Client: My target is tRNA (Cmo5U34)-methyltransferase from Eubacteriales, with this sequence: MKDNASSYNSSIYDENITSVLPYYTEFHAQVIDVVRVLAMEKEEPIRWLDTGCGTGTLALRALDVIPNVSFMLCDPSEGMLEVAKEKLSGKNVSFNVAASDQLSYENEFDIVTAIQSHHYYDIPTRELAVKKCYNALKEGGIFMTFENIRMSTEESDAMALNRWGQFLLEHGWSPEGVKNHQARRGVEMFPITIEQHLEMLKNAGFKSVNLLWTSYMQAGFWTVK

The starting binder is a 117-residue nanobody: DVQLVESGGGVVQPGGSLRLSCVASGYPVSIFDIGWYRQAPGKEREKVAHIFIEGSTVYADSAKGRFTISRDESKNTVYLQMNSLRPEDTAAYYCRAIDDDGSFDYWGQGTLVTVSS

Computed backbone of the complex, before any changes:
């Protein structure tokens, strides 16, 4: 049974071929759902930093359902931000070319998000990036992050990779595409365990550190400053 | 890696129509923001149309109302339907695929469109 099988009418094999990462749109839905609750309690605009924003899909989806948000979108890639600027044209969004570990914001945002952007870092750089996200938050602010993870043992990790590979094959990936993507682990991507994520977040100073979501080789975390 | 193959270019008279195809291999087309770009001889490459992962579309002013970008996930293909073609639409047309987190940013080899009277 898939973890976020809240769509109880779905078959075990997702017939919707538009879903190519397990539950990718659900990552955004989970984040947006948390922010909706906060927005109900505030009259002032939600100040939201999305670091590692890519092409800005989270911000686009969020602005569709939460009208009173002011976004700052950061990504180290000028190319990604050019696409994001086009996608978000006319929206209440600002942009900054920066990686998470290069941020210098202090006590400025109600929400900070990092969605599938920190798993490219080695451990020291990831610790710095998390600390920068912590610093950017106002007191009581919320940091949410979704990242690729690894399982606790080599054996269980291998089993999980096989499960994930099968999902990808069933959703339009070639065997070679799956192989090439998974080969990036230990070379371009450096996933850590859920336990390591929780410890790192606690050590950064967050008062509350919670698991929000798990699916295949990804997990989402919800923390409070 | 992603391989993008454009097709459907050719020679057409002003006012005519062409449909360009961009077929992605190795990966489902739905994981990308996909754009069509064009480059006329001696000019810089320019954006024509984009279809984003969530399905929304954007067009350059020169294309709006005449061109339509669409995605057929069952054929792993993005199309550019070009109507009411003009001589100034003559260019090499390129497909670009970029995913949400920047892991993939690839260009096709291009397909030539010539609009001549």
């Amino acid at each position: 049974m898939k973890d976020n099988a809240s769509s109880y009418n779905s078959s075990i094999y997702d017939e919707n071929i538009t879903s190519v990462l397990p539950y990718y749109t659900e990552f955004h839905a989970q984040v947006i759902d948390v922010v909706r609750v906060l927005a109900m309690e505030k009259e002032e605009p939600i100040r939201w930093l999305d670091t590692g924003c890519g092409t800005g899909t989270l911000a686009l989806r969020a602005l569709d359902v939460i009208p009173n948000v002011s976004f700052m979108l950061c990504d180290p890639s000028e190319g990604m931000l050019e696409v994001a600027k086009e996608k978000l044209s006319g929206k209440n969004v600002s942009f900054n070319v920066a990686a998470s570990d290069q941020l210098s914001y202090e006590n400025e945002f109600d929400i900070v998000t990092a969605i599938q952007s920190h798993h490219y870092y080695d451990i020291p750089t990831r610790e710095l990036a998390v600390k920068k996200c912590y610093n950017a938050l106002k007191e009581g602010g919320i940091f949410m992050t979704f990242e690729n993870i690894r399982m606790s043992t080599e054996e269980s990790d291998a089993m999980a990779l096989n499960r994930w590979g099968q999902f990808l094959l069933e959703h339009g990936w070639s065997p070679e595409g799956v192989k090439n993507h998974q080969a990036r682990r230990g070379v371009e991507m450096f996933p850590i365990t859920i336990e390591q994520h929780l410890e790192m977040l606690k050590n950064a100073g967050f008062k509350s550190v919670n698991l929000l979501w798990t699916s295949y080789m990804q997990a989402g975390f919800w923390t409070v400053k | 890696d992603v391989q993008l193959v454009e097709s459907g270019g050719g020679v057409v008279q002003p006012g005519g129509s062409l449909r360009l195809s961009c077929v992605a291999s190795g990966y489902p087309v739905s994981i990308f923001d996909i754009g069509w770009y064009r480059q006329a001889p001696g000019k810089e490459r320019e954006k024509v149309a984009h279809i984003f992962i969530e399905g929304s579309t954007v067009y350059a002013d020169s294309a709006k109302g005449r061109f339509t970008i669409s995605r057929d996930e069952s054929k792993n293909t993005v199309y550019l339907q070009m109507n009411s073609l003009r001589p100034e639409d003559t260019a090499a047309y390129y497909c670009r695929a970029i995913d949400d987190d920047g892991s993939f940013d690839y260009w096709g080899q291009g397909t030539l469109v010539t609009v001549s009277s």

How does it sit on the target?

Consultant: Every structure and outcome here is predicted, and none is measured. Numbering is sequential along each chain and follows no antibody scheme.

In the binder's CDR1 loop, Tyr27, Pro28 and Ile31 gather around target Trp173, while Asp33 hydrogen-bonds to target Thr55 and forms a salt bridge with target Lys87. In CDR2, Phe52 rests on target Val83 and Lys87, and framework Lys47 pairs with target Glu86. In CDR3, Ile98 lies against target Met80, Asp100 hydrogen-bonds to target Tyr24, Thr55 and Thr57, and Asp101 and Ser103 both bond to target Tyr120.

Client: Predict the consequence of D33P for target engagement.

Consultant: Probably weaker engagement, so the starting design remains the current lead. Proline can supply neither the hydrogen bond to target Thr55 nor the charge that pairs with Lys87, and it restricts the backbone. Either effect could matter, but the variant has no reliable placement to inspect.

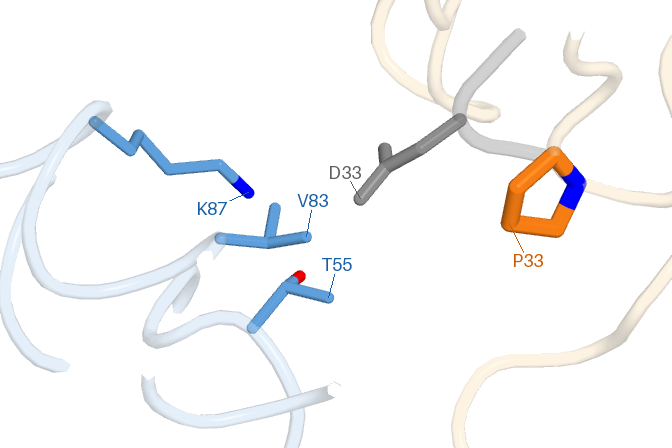
D33P beside target Thr55, Val83 and Lys87, with the old side chain gray, the new one orange and target residues blue. Throughout, dashed lines are the polar contacts of just the one model drawn; the description keeps to bonds found in a majority of the models.

Client: Could you say whether S30G+F52L+D100G is favourable for binding?

Consultant: No, it is predicted to be unfavourable, and it is dropped. Binder Ser30 only grazes target Val20, but the other edits remove the ring against target Val83 and Lys87 and the carboxylate among target Tyr24, Thr55 and Thr57. The variant's pose is too uncertain to read, and no single edit can take the blame.

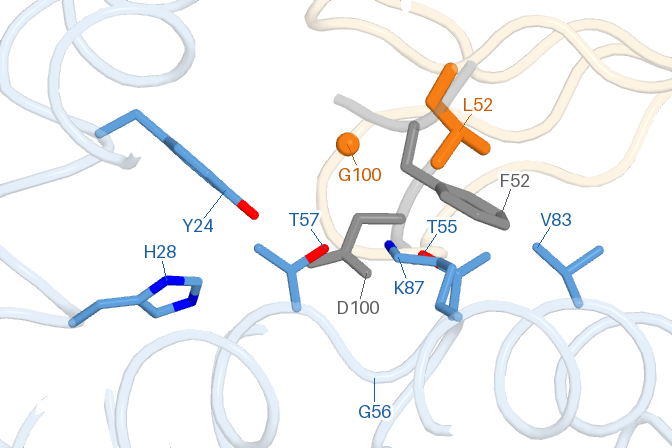
D100G and F52L with target Tyr24, Thr55, Thr57, Val83 and Lys87.

Client: Does V58S hurt binding?

Consultant: No, it is predicted to help, and this variant becomes the current lead. Valine in CDR2 hardly reaches target Glu86, whereas serine sits against it and makes a hydrogen bond. Binder His50 and Phe52 also settle onto that glutamate. A small hydroxyl plausibly suits the acidic neighbour better than a hydrophobic branch.

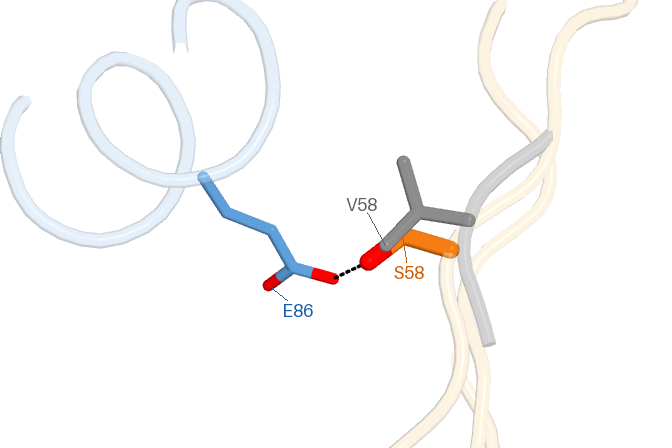
V58S beside target Glu86.

Client: Is R96T harmful or helpful?

Consultant: Harmful, by the prediction, so binder Arg96 stays. It only brushes target Val83, and threonine makes no lasting contact. Yet the binder shifts, losing the packing of His50 on target Glu86 and a backbone bond between Asp100 and target Thr55, while its Asp1 approaches the like charge of target Glu188. The arginine may support the pose indirectly.

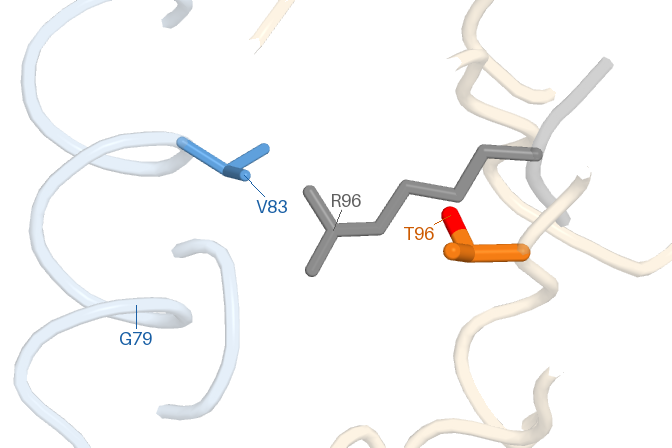
R96T near target Gly79 and Val83.

Client: Would the D100T variant be a stronger or a weaker candidate?

Consultant: Neither; its predicted binding is about equivalent, and the current lead keeps Asp100. Threonine retains the hydrogen bond to target Tyr24 and the backbone pairing with Thr55, but gives up the side-chain bonds to target Thr55 and Thr57. New packing elsewhere on target Leu21 and Met80 may compensate. The negative charge appears dispensable.

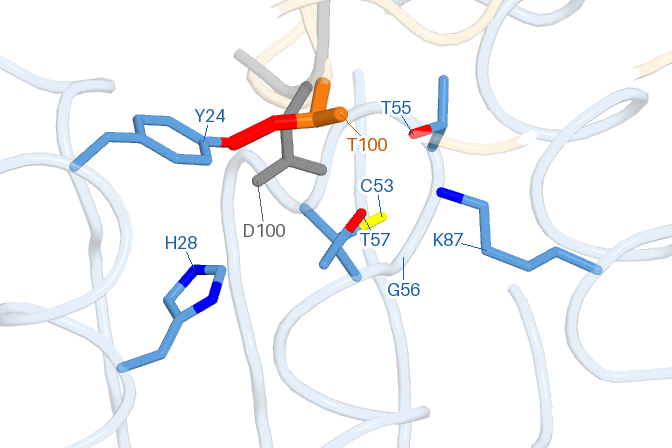
D100T among target Tyr24, Thr55 and Thr57.

Client: Compare the G102R variant with the current lead: which is expected to bind more tightly?

Consultant: Neither; they look equivalent as modelled, so binder Gly102 stays. Glycine just skims target Met80, while arginine lies against it, bonds to the backbone of target Gly52 and forms a salt bridge with target Asp75. However, binder Asp100 loses its backbone pairing with target Thr55. That loss, or the cost of ordering a long side chain, may cancel the gains.

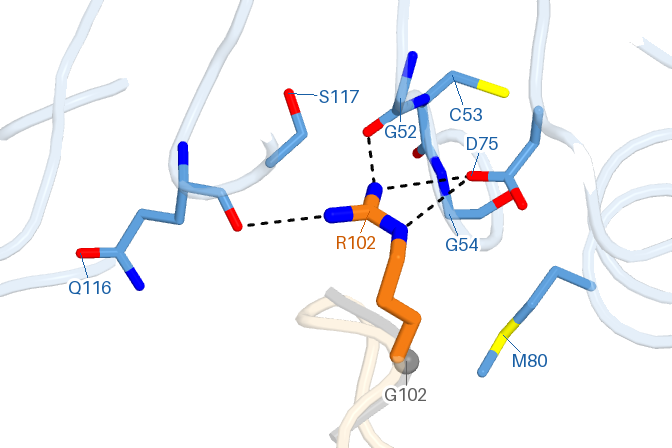
G102R with target Gly52, Asp75 and Met80.

Client: What do you predict for target engagement with Y27Q+S30R+F104L?

Consultant: Probably stronger engagement, and all three edits enter the current lead. Binder Gln27 rests on target Trp173, as tyrosine does. Arg30 lies along target Ile17 and Val20, where serine offers only glancing contact with Ile17 and Thr18. Leu104 settles against target Arg184, which phenylalanine scarcely meets. Closer packing may explain the gain, but the edits cannot be credited separately.

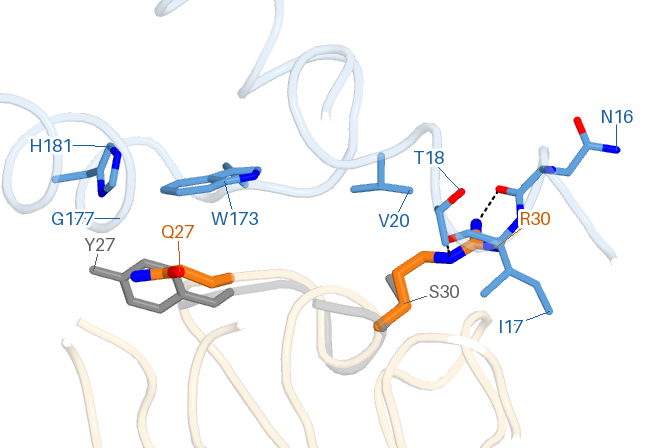
S30R and Y27Q with target Ile17, Val20 and Trp173.

Client: Is F52L+S58A+D101N a favourable change?

Consultant: No, it is predicted to be strongly unfavourable, and it is set aside. Binder Leu52 loses most of the ring's packing on target Glu86 and Lys87, Ala58 has no hydroxyl for Glu86, and Asn101 loses the hydrogen bond to target Tyr120. The pose moves, also breaking the bonds from binder Asp33 to target Thr55 and from binder His50 to target Glu86. These losses may add up.

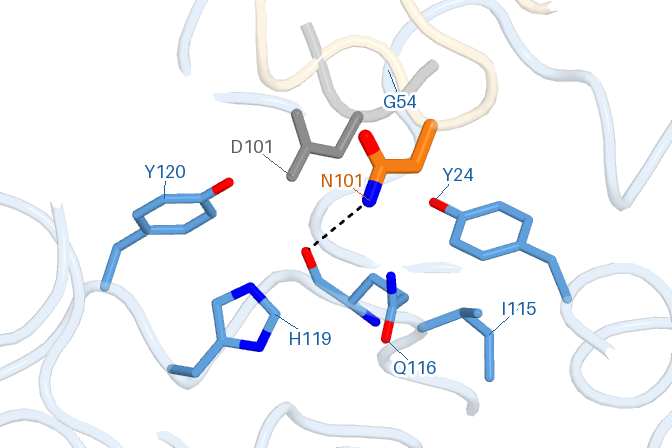
D101N with target Tyr24, Gln116 and Tyr120.

Client: Does P28E+R30N+G102L hurt binding?

Consultant: Yes, it is predicted to hurt, so the current lead stands. Binder Pro28 fits against target Val20, Gly172 and Trp173, whereas glutamate bonds to target Thr18 in a shifted pose. Asn30 loses the arginine's packing on target Ile17 and Val20. Leu102 reaches target Tyr120 and His181, which glycine does not, but the combination seems to lose more than it gains.

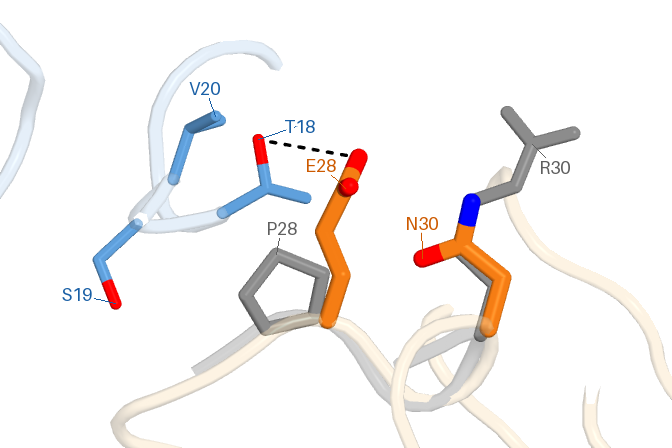
P28E and R30N near target Thr18, Ser19 and Val20, with the old binder laid onto the new pose.

Client: Is P28Y harmful or helpful?

Consultant: Very harmful, according to the prediction, so binder Pro28 stays. Tyrosine finds no stable contact to replace those with target Val20, Gly172 and Trp173. The binder moves, its Gly26 loses a backbone bond to target Ser174, and its Gln27 leaves Trp173. Proline's compact, rigid ring probably helps seat CDR1, which also fits the glutamate variant.

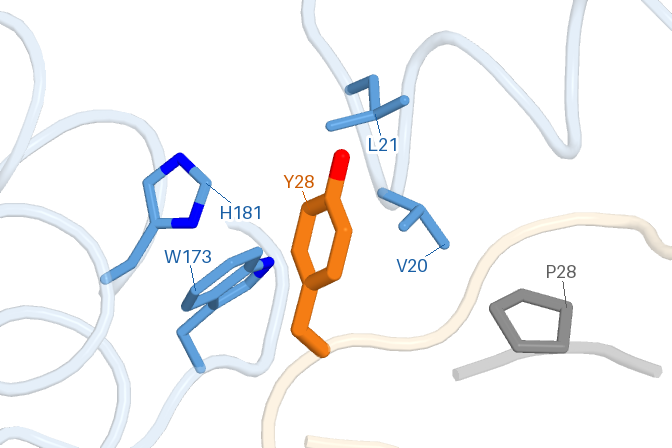
P28Y near target Val20, Leu21 and Trp173, with the old binder laid onto the new pose.

Client: Would Q27I make a stronger or a weaker candidate?

Consultant: Weaker, the prediction suggests, so binder Gln27 is kept. Isoleucine fails to hold the contact with target Trp173, and the shifted loop loses target Gly172 and Ser174, despite new contacts around target Tyr13 and Ile17. Since tyrosine and glutamine both reach the tryptophan, branching next to the backbone may be the difficulty.

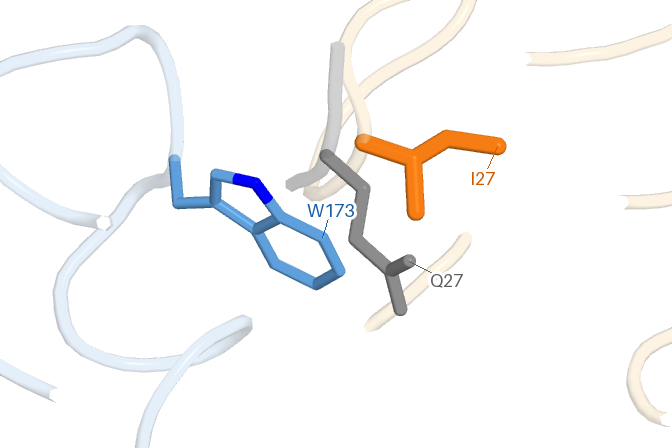
Q27I beside target Trp173.

Client: Between the I98K variant and the current lead, which is expected to bind more tightly?

Consultant: The current lead, by a wide predicted margin, so binder Ile98 stays. It makes a hydrophobic contact with target Met80, where lysine would presumably put a charge in nonpolar surroundings. No dependable pose emerges for the variant to confirm that.

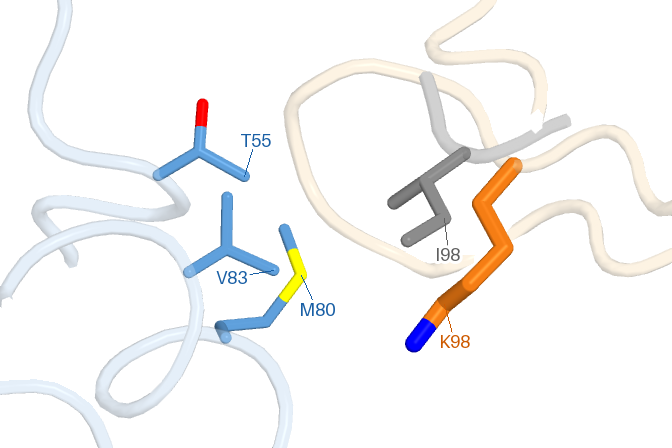
I98K with target Thr55, Met80 and Val83.

Client: Predict what S103T does to target engagement.

Consultant: Probably no change, and binder Ser103 is retained. Both side chains touch and hydrogen-bond to target Tyr120, although threonine loses the bond to target Arg184. Contacts elsewhere with target Val20 and Tyr24 also lapse. Keeping the hydroxyl seems sufficient in this pose.

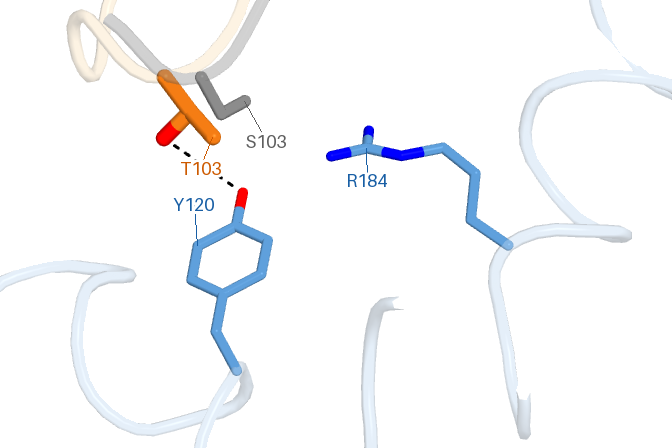
S103T with target Tyr120 and Arg184.

Client: Could you say whether D99L is favourable?

Consultant: Yes, it is predicted to be favourable, and it joins the current lead. Binder Asp99 only grazes target Thr55, while leucine nestles against target Leu21 and Tyr24, probably covering nonpolar surface that suits a carboxylate poorly. The pose shifts: CDR1 gives up contacts with target Gly172, Trp173 and Ser174, while binder Arg30 gains target Asn16 and Ser19, and binder Ile31 gains target Ile17.

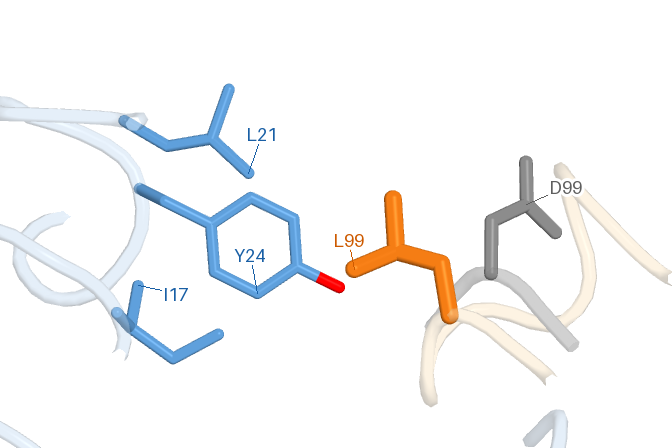
D99L with target Ile17, Leu21 and Tyr24.

Client: Does I31L+S58Y+D105Q hurt binding?

Consultant: Yes, it is predicted to hurt greatly, and none of the edits is kept. Binder Leu31 loses the isoleucine's hold on target Ile17 and Val20. Tyr58 touches target Glu86 without the serine's hydrogen bond, while Gln105 lies on target Met80 as aspartate does. The binder also moves, pulling its Arg30 off target Asn16 and Ser19. The first two edits look the likelier causes, though neither is isolated.

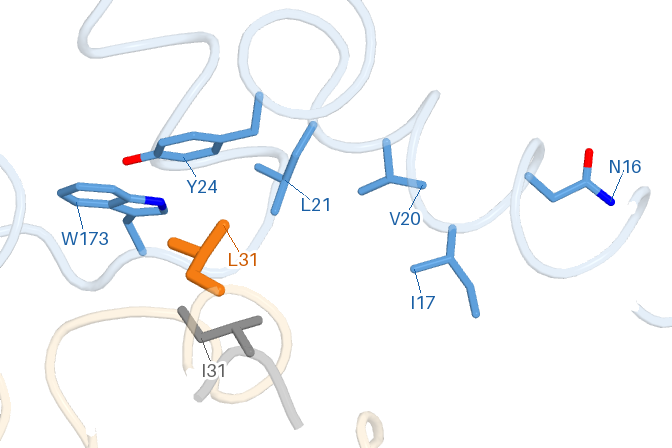
I31L with target Ile17, Val20 and Leu21.

Client: Is S103D harmful or helpful?

Consultant: Harmful, as predicted, so binder Ser103 stays. In the current lead it bonds to target Arg184 through its backbone. Aspartate keeps that bond and adds a salt bridge to Arg184 and hydrogen bonds to target His119 and Tyr120, while binder Asp101 loses its backbone bond to target Tyr24. The contacts do not readily explain the decline.

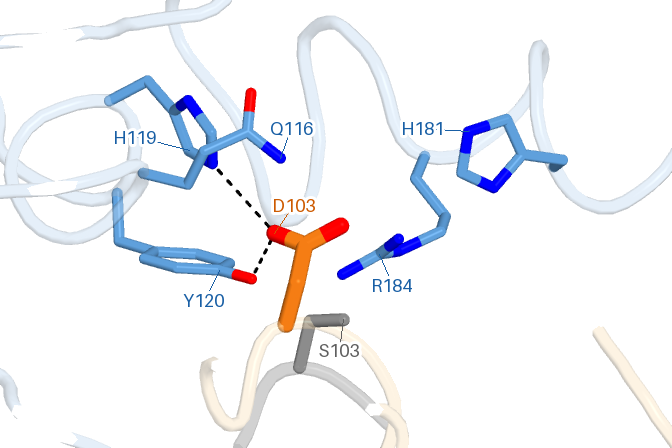
S103D with target His119, Tyr120 and Arg184.

Client: Which design is best overall?

Consultant: The one carrying Y27Q+S30R+V58S+D99L+F104L: DVQLVESGGGVVQPGGSLRLSCVASGQPVRIFDIGWYRQAPGKEREKVAHIFIEGSTSYADSAKGRFTISRDESKNTVYLQMNSLRPEDTAAYYCRAILDDGSLDYWGQGTLVTVSS

It is predicted to be far better than the starting design, with moderate confidence in its modelled interface.

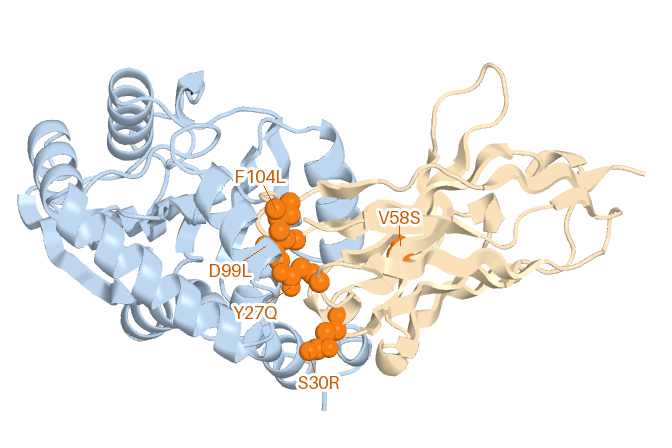
The whole final complex, with the target pale blue, the binder pale orange and the side chains that differ from the start as orange spheres.

Client: What does this target want from a binder?

Consultant: The predictions favour hydrophobic side chains on its nonpolar patches: binder Ile98 on target Met80, Leu99 on target Leu21 and Tyr24, Ile31 on target Ile17 and Val20, and a compact Pro28 on target Val20.

Around these they favour well-placed polar partners. Target Glu86 takes a small hydroxyl from binder Ser58, alongside His50 and Lys47. Target Lys87 meets the binder's acidic Asp33 and aromatic Phe52. Binder Asp100 bonds to target Tyr13, Tyr24, Thr55 and Thr57, though threonine does about as well there in an earlier lead, and binder Asp101 bonds to target Tyr24 and Gln116. Binder Arg30 reaches target Asn16 and Ser19, but its benefit is seen only together with Gln27 and Leu104.

In the binder, the predictions disfavour proline at 33, tyrosine at 28, isoleucine at 27, threonine at 96, lysine at 98 and aspartate at 103. Extra salt bridges from positions 102 and 103 bring no predicted gain, so a new contact is best judged by what happens to the whole interface.